Editing a minibinder against a bacterial luciferase-like protein

The target, a bacterial luciferase-like domain-containing protein: MSQDKNIVFAYWVPNVSGGLVVSDIEQRTDWSYDYNVRLAQTAEKAGFDYALTQIRFTAGYNAENQHESVSFSHGILAKTERLKVIAAILPGPWKPALAAKQLATIDHLTNGRIAINVVSGWFRGEFDAIGEEWPEHDERYARSEEFIHSLKGVWTQNNFSFDGKYYQFKDYTLSPKPLQKPHIEIFQGEVPGQRAIWHLTCLTGTSPMAIRRKS

The starting binder: SIWDEIRRQLKKLIKRFMKLVKDTDNEEDQDFLDNLVIFVFYDDDDDDDDDDDDDEWWEVFVAHFDN

Structure prediction before any mutation:
Amino acid sequence: MSQDKNIVFAYWVPNVSGGLVVSDIEQRTDWSYDYNVRLAQTAEKAGFDYALTQIRFTAGYNAENQHESVSFSHGILAKTERLKVIAAILPGPWKPALAAKQLATIDHLTNGRIAINVVSGWFRGEFDAIGEEWPEHDERYARSEEFIHSLKGVWTQNNFSFDGKYYQFKDYTLSPKPLQKPHIEIFQGEVPGQRAIWHLTCLTGTSPMAIRRKS
Amino acid sequence: SIWDEIRRQLKKLIKRFMKLVKDTDNEEDQDFLDNLVIFVFYDDDDDDDDDDDDDEWWEVFVAHFDN
């Protein structure tokens, strides 16, 4: 019973085929639901605190099959007891009103175990293929900031109004509010390059990627 | 140090995970060991930076076990 408030562990869910990282080491992950339920239950029993799901819309980098991240996260939560799941969510295809509603429902159904990772996008071809605009880098991040602001507003306020560049609300009240207070946990991922698997010595804390928790 | 504690907890976590995988009868589950990408979230008490205003961060470890 170590103190886990200062140190928590998560694993990356292979809900997308084609491996997790670029590596010399063979990766034999499976993108299916049954495999990932067993993985999640094993990870939970071992003591993992979180799982992180991935978002893809198209086959890129040999990801021939891709389950949608929020739905898949809900499916994992439905078959686990204590594990929290951080669902990747992409401003653009998701609008903040729908996202806020969907996530609040999952939060109630899973007793406060859903979290999100807001990603700004890194794969233009995917956006083009689904008919989404590809804003410039700074605009994608500015849109993500308005998305996060909108989620926090909708989850914590009645009659929420906001007149942003990308998103607008007029007197919107979401009900029920999430179970989690002050709001559902929000993380924001930076776009990483391809990642290398390190030798065992990489367990010493070297990090090529940062994901920030937004309060 | 926080890094020593992280390494200790991670080693314990991985050992527990490996035992659970090795005790399974399901052949597909043996692959769990091969492709574990681990994220660590921690609060570093030695940080002199005043940016404790609601932002926390994760480090990424990649662990792979040869068989």

The binder's first helix lies across target Ile7, Phe9 and a helical face running from Leu39 to Ala46. Its second helix brings acidic side chains to target Arg28 and Arg38, and its first strand pairs backbone to backbone with the target from Asn6 to Trp12. All structures and changes in binding described here are predictions, not measurements. Each mutant is compared with the reference, the best design so far.

Q9R/F39I/D43R is expected to strengthen the complex. Binder Ile39 keeps the old phenylalanine's backbone bond and packing around target Ala10, Trp12 and Leu52, and adds Val191. Its branched side chain suits a strand and may fit this hydrophobic spot better. Both new arginines repeat their predecessors' contacts, and the binder shifts, so no single edit can be credited. This mutant becomes the reference.

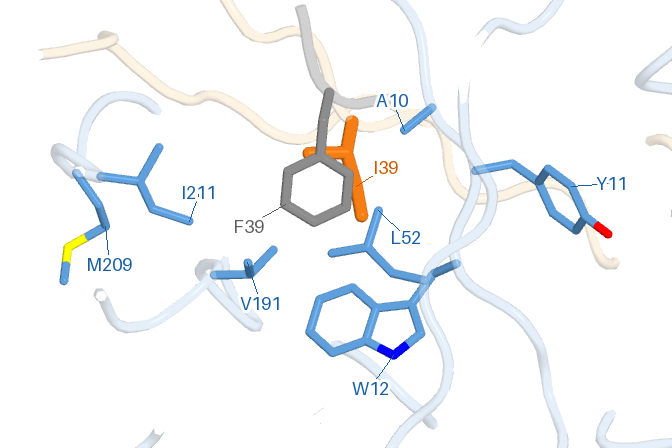
F39I near target Ala10, Trp12, Leu52 and Val191, with the old side chain gray, the new one orange and target residues blue. The close-ups each come from a single predicted structure, whose polar contacts are dashed; the text counts only contacts that most of the models share.

W58Y/F61L/H64P is predicted to be about equivalent to the reference. Binder position 58 loses its backbone bond to target Ile211, position 61 leaves Trp198, and Pro64 only grazes Ile25. The binder moves, and its Trp57 takes over packing on target Asn6 and Val8, perhaps compensating. The reference stands.

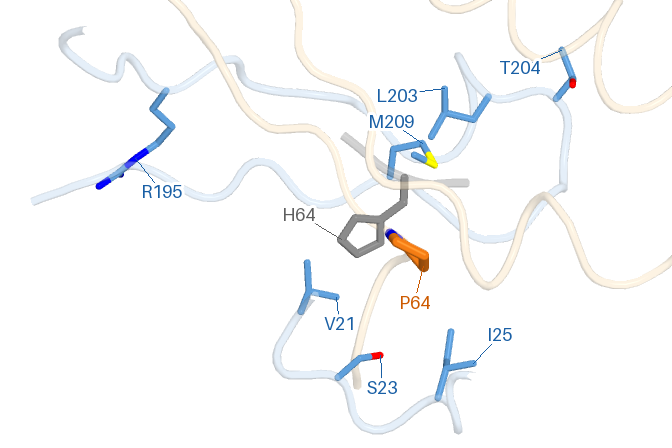
H64P near target Ser23, Ile25 and Met209.

For E28I/F32M/E59R, the computed call is no real difference. Binder Ile28 trades a salt bridge with target Arg38 for packing on Tyr35. Met32, flexible and still hydrophobic, retains the phenylalanine's contacts except Thr42, while position 59 stays peripheral. The edits are not kept.

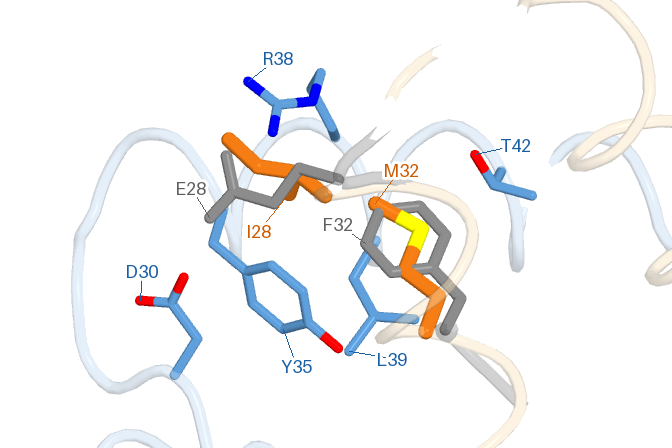
F32M and E28I beside target Tyr35, Arg38, Leu39 and Thr42.

Once L13Q/L20F/E59V is made, the modelled interaction weakens. Binder Gln13 hydrogen-bonds to the backbone of target Ala46 but puts a polar amide against Phe9 and Phe48, a plausible cost. The bulkier Phe20 reaches nothing beyond target Lys45 and Ala46. Val59 gains a backbone bond to target Met209, yet the mutant is dropped.

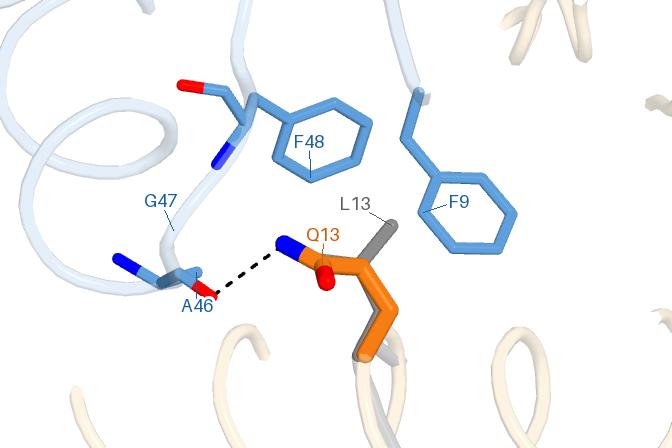
L13Q among target Phe9, Ala46, Gly47 and Phe48.

L13I/F41M/D66G is expected to leave the complex essentially unchanged. Binder Ile13 reproduces the leucine's contacts. Met41 keeps its hold on target Val8 and exchanges Ala10, Leu52 and Ile211 for Phe187, while Gly66 lets go of Ile25. Hydrophobic replacements seem tolerable at 13 and 41, but the reference stays.

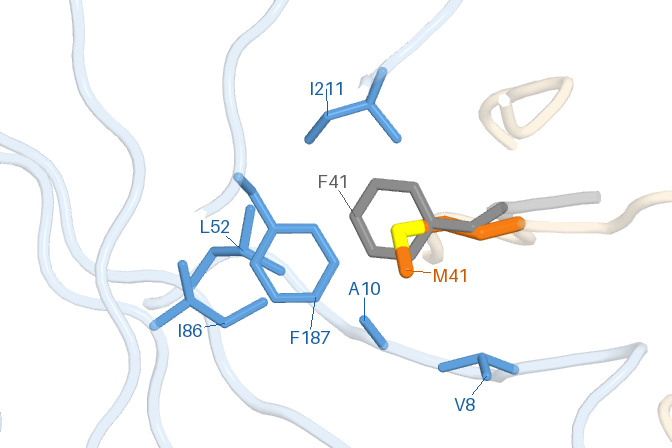
F41M near target Val8, Ala10, Leu52, Phe187 and Ile211.

Against the reference, L13I/L20V/V62I is predicted to be stronger. Binder Ile13 stays on target Phe9 and Phe48, and the smaller Val20 packs on Thr42 in place of Ala46. Ile62 gives up target Pro192 and makes only glancing contacts. Since L13I also appeared in a neutral mutant, the other edits may matter, though the contacts offer no clear explanation. All three carry forward in the new reference.

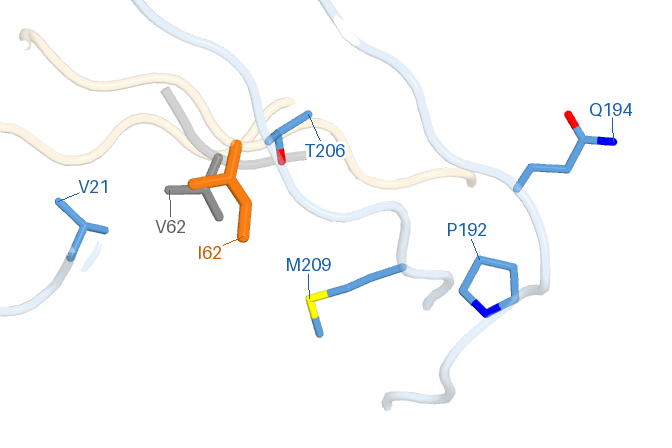
V62I near target Pro192, Thr206 and Met209.

For I13Y/F41D/N67V, the predicted call is far worse. Binder Asp41 retains the backbone bond to target Val8 but loses the ring's packing on Val8, Leu52 and Ile211. Placing a charge among these greasy side chains is probably costly. Tyr13 may also crowd target Phe9 and Phe48, Val67 loses Ile25 and Cys202, and the binder shifts. The mutant is discarded.

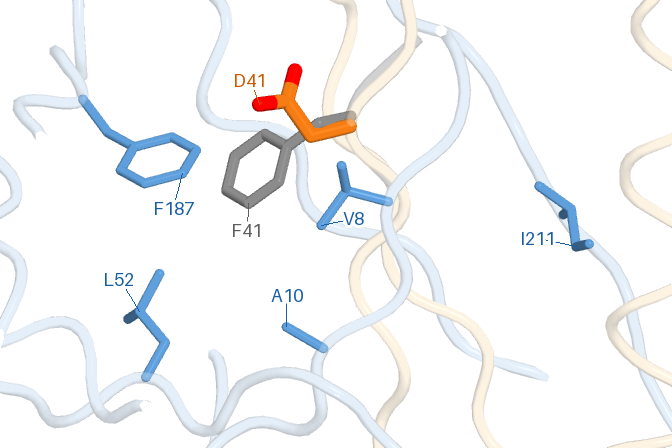
F41D near target Val8, Leu52 and Ile211.

With F17W/Y42F/D66S, the interaction is predicted to weaken. Binder Trp17 keeps target Leu39, Thr42, Ala43 and Ala46 and adds Phe48, while Phe42 gains Ile7. More contact need not mean better fit: the larger ring may strain this helical face. Ser66 also loses backbone bonds involving target Asp24 and Cys202, so the cause is uncertain. The reference holds.

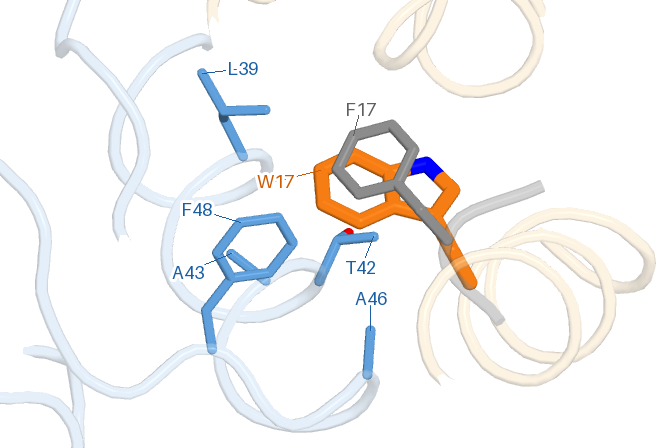
F17W against target Leu39, Thr42, Ala43, Ala46 and Phe48.

W58Y/F61L/H64Q is expected to have little effect on the complex. Binder Tyr58 keeps the backbone bond to target Ile211 but loses Asn6 and Val8, and Leu61 still packs on Trp198. Gln64 leaves target Val21 and Thr204, hydrogen-bonding instead to Ser23 and the backbone of Trp198 and Leu200. This end of the binder appears adaptable, and nothing is carried forward.

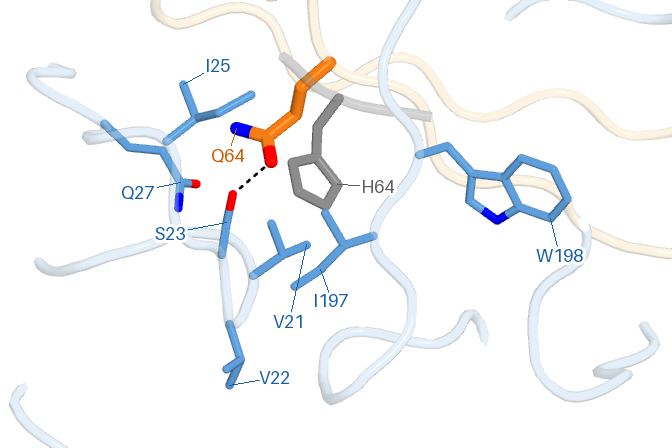
H64Q near target Val21, Ser23, Ile25 and Trp198.

V37T/D45P/W58Y is likewise computed to be roughly level with the reference. Binder Thr37, shaped like valine, preserves the pairing with target Trp12, and its hydroxyl bonds to Gln27 as the Val21 contact disappears. Pro45 settles against target Asn6, while Tyr58 again sheds Asn6 and Val8. These trades may cancel, and the reference remains.

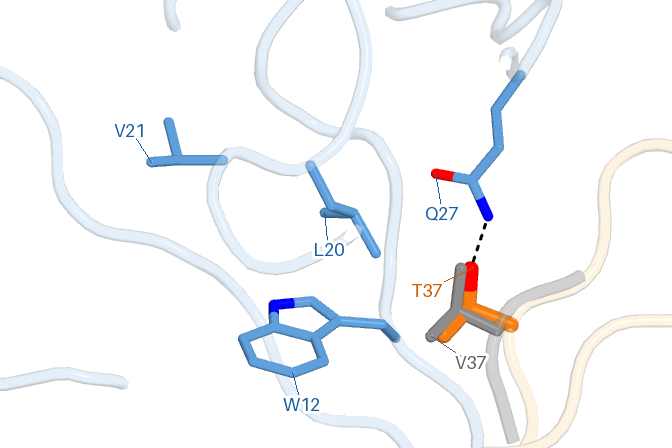
V37T among target Trp12, Leu20, Val21 and Gln27.

For D34E/D54N/E56D, the modelled call is no appreciable difference. The longer binder Glu34 leaves target Ile25 for a salt bridge with Arg28, and Asn54 gains a backbone hydrogen bond to Ser215. The shorter Asp56 still pairs with target Arg213. The added polar contacts bring no evident benefit, perhaps because water competes for them, and the edits are set aside.

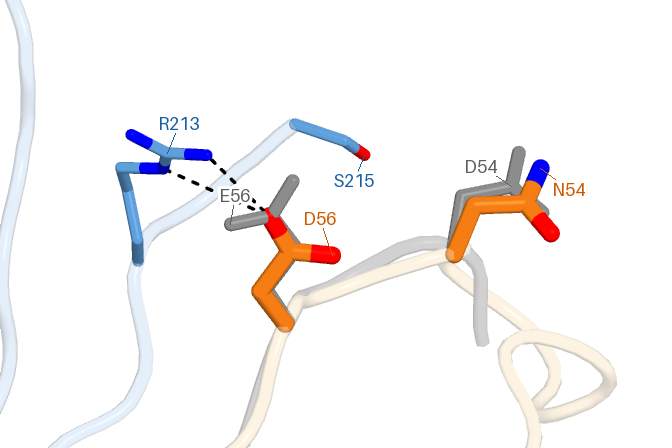
E56D and D54N beside target Arg213 and Ser215.

Once I2V/L10E/F17Y is made, the predicted interaction is undermined. Binder Val2 no longer reaches target Ile7. Glu10 loses target Trp198 and Leu203 and brings a charge next to Phe9. Tyr17 keeps the same partners but adds a hydroxyl to a largely nonpolar face. Any of these could contribute, and none is kept.

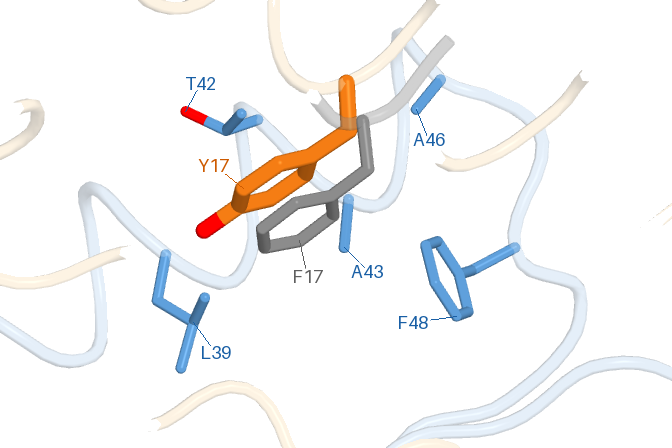
F17Y against target Leu39, Thr42, Ala43 and Ala46.

L10N/F61L/H64Q is expected to leave the complex much as it is. Binder Leu61 moves from target Trp198 to Leu203, and Gln64 again bonds to Ser23. Asn10 loses the same packing that Glu10 did, so that loss alone probably does not explain the previous result; the charge or the accompanying edits are likelier causes. The reference is unchanged.

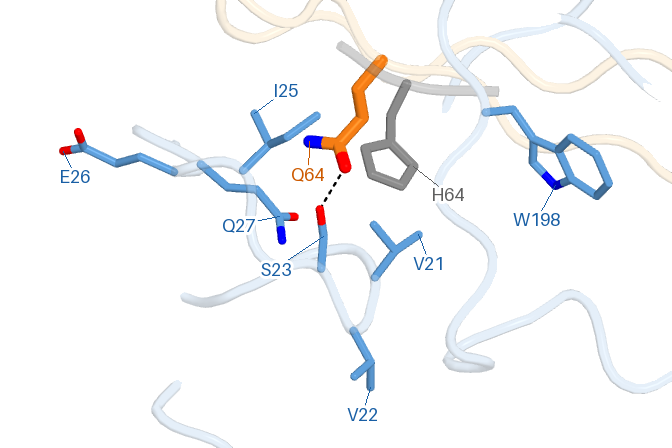
H64Q near target Ser23, Ile25 and Trp198.

Compared with the reference, E28A/L36F/R43L is predicted to be weaker. Binder Ala28 gives up the salt bridge to target Arg38, as Ile28 did in a neutral mutant, but offers no replacement packing. Phe36 adds target Leu39 to Tyr11 and Phe48, and Leu43 adds packing on Asn6. Crowding at 36 is possible, though the contacts do not settle it. The mutant is dropped.

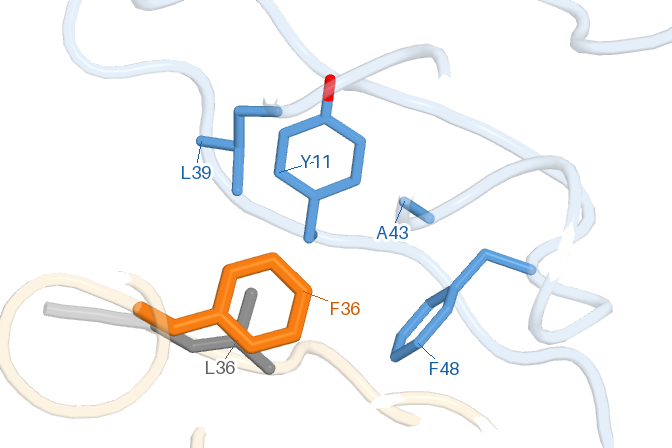
L36F among target Tyr11, Leu39 and Phe48.

For F32Y/N35Q/L36H, the computed call is far worse. Of the phenylalanine's partners, binder Tyr32 keeps only target Leu39. The longer Gln35 loses the hydrogen bonds to target Tyr35 and the Arg28 backbone, and the more polar His36 leaves Tyr11 and Phe48 for Leu20 and Thr29. Together the edits appear to unseat a closely fitted patch, and they are discarded.

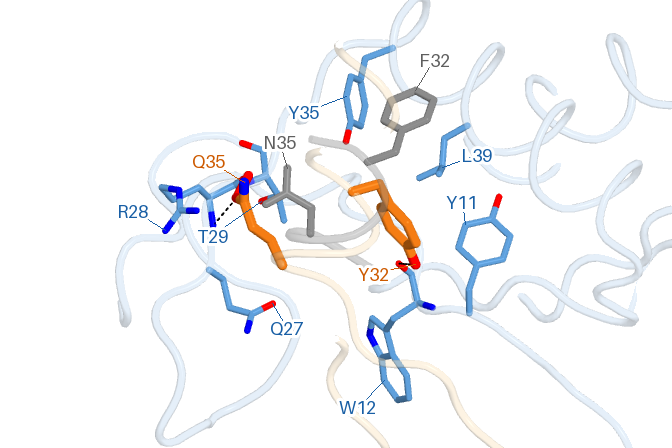
N35Q and F32Y near target Gln27, Arg28, Tyr35 and Leu39.

The best design overall carries Q9R/L13I/L20V/F39I/D43R/V62I and is predicted to bind better than the start, with a confidently modelled interface.

Its sequence: SIWDEIRRRLKKIIKRFMKVVKDTDNEEDQDFLDNLVIIVFYRDDDDDDDDDDDDEWWEVFIAHFDN

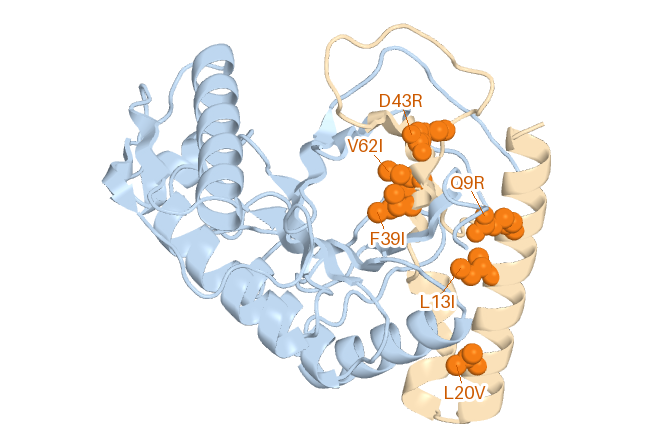
The final complex, with the target pale blue, the binder pale orange and side chains that differ from the start as orange spheres.

The predictions favor a binder that pairs its strand with target Asn6 through Trp12 and covers the surrounding hydrophobic surface, although grouped edits leave each position's preference an inference. On that strand they favor isoleucine at binder position 39 and phenylalanine or methionine at 41. In the first helix they favor leucine or isoleucine at 13, against target Phe9 and Phe48, phenylalanine at 17 and a compact valine at 20. Phenylalanine or methionine at 32, asparagine at 35 and leucine at 36 suit the patch around target Tyr35 and Leu39, with acidic residues nearby to meet Arg28 and Arg38. Binder positions 58, 61 and 64 look permissive. The predictions argue against negative charge at 10 or 41, polar side chains at 13 or 36, and added bulk at 17, 20, 32 or 36, even when it brings more contacts.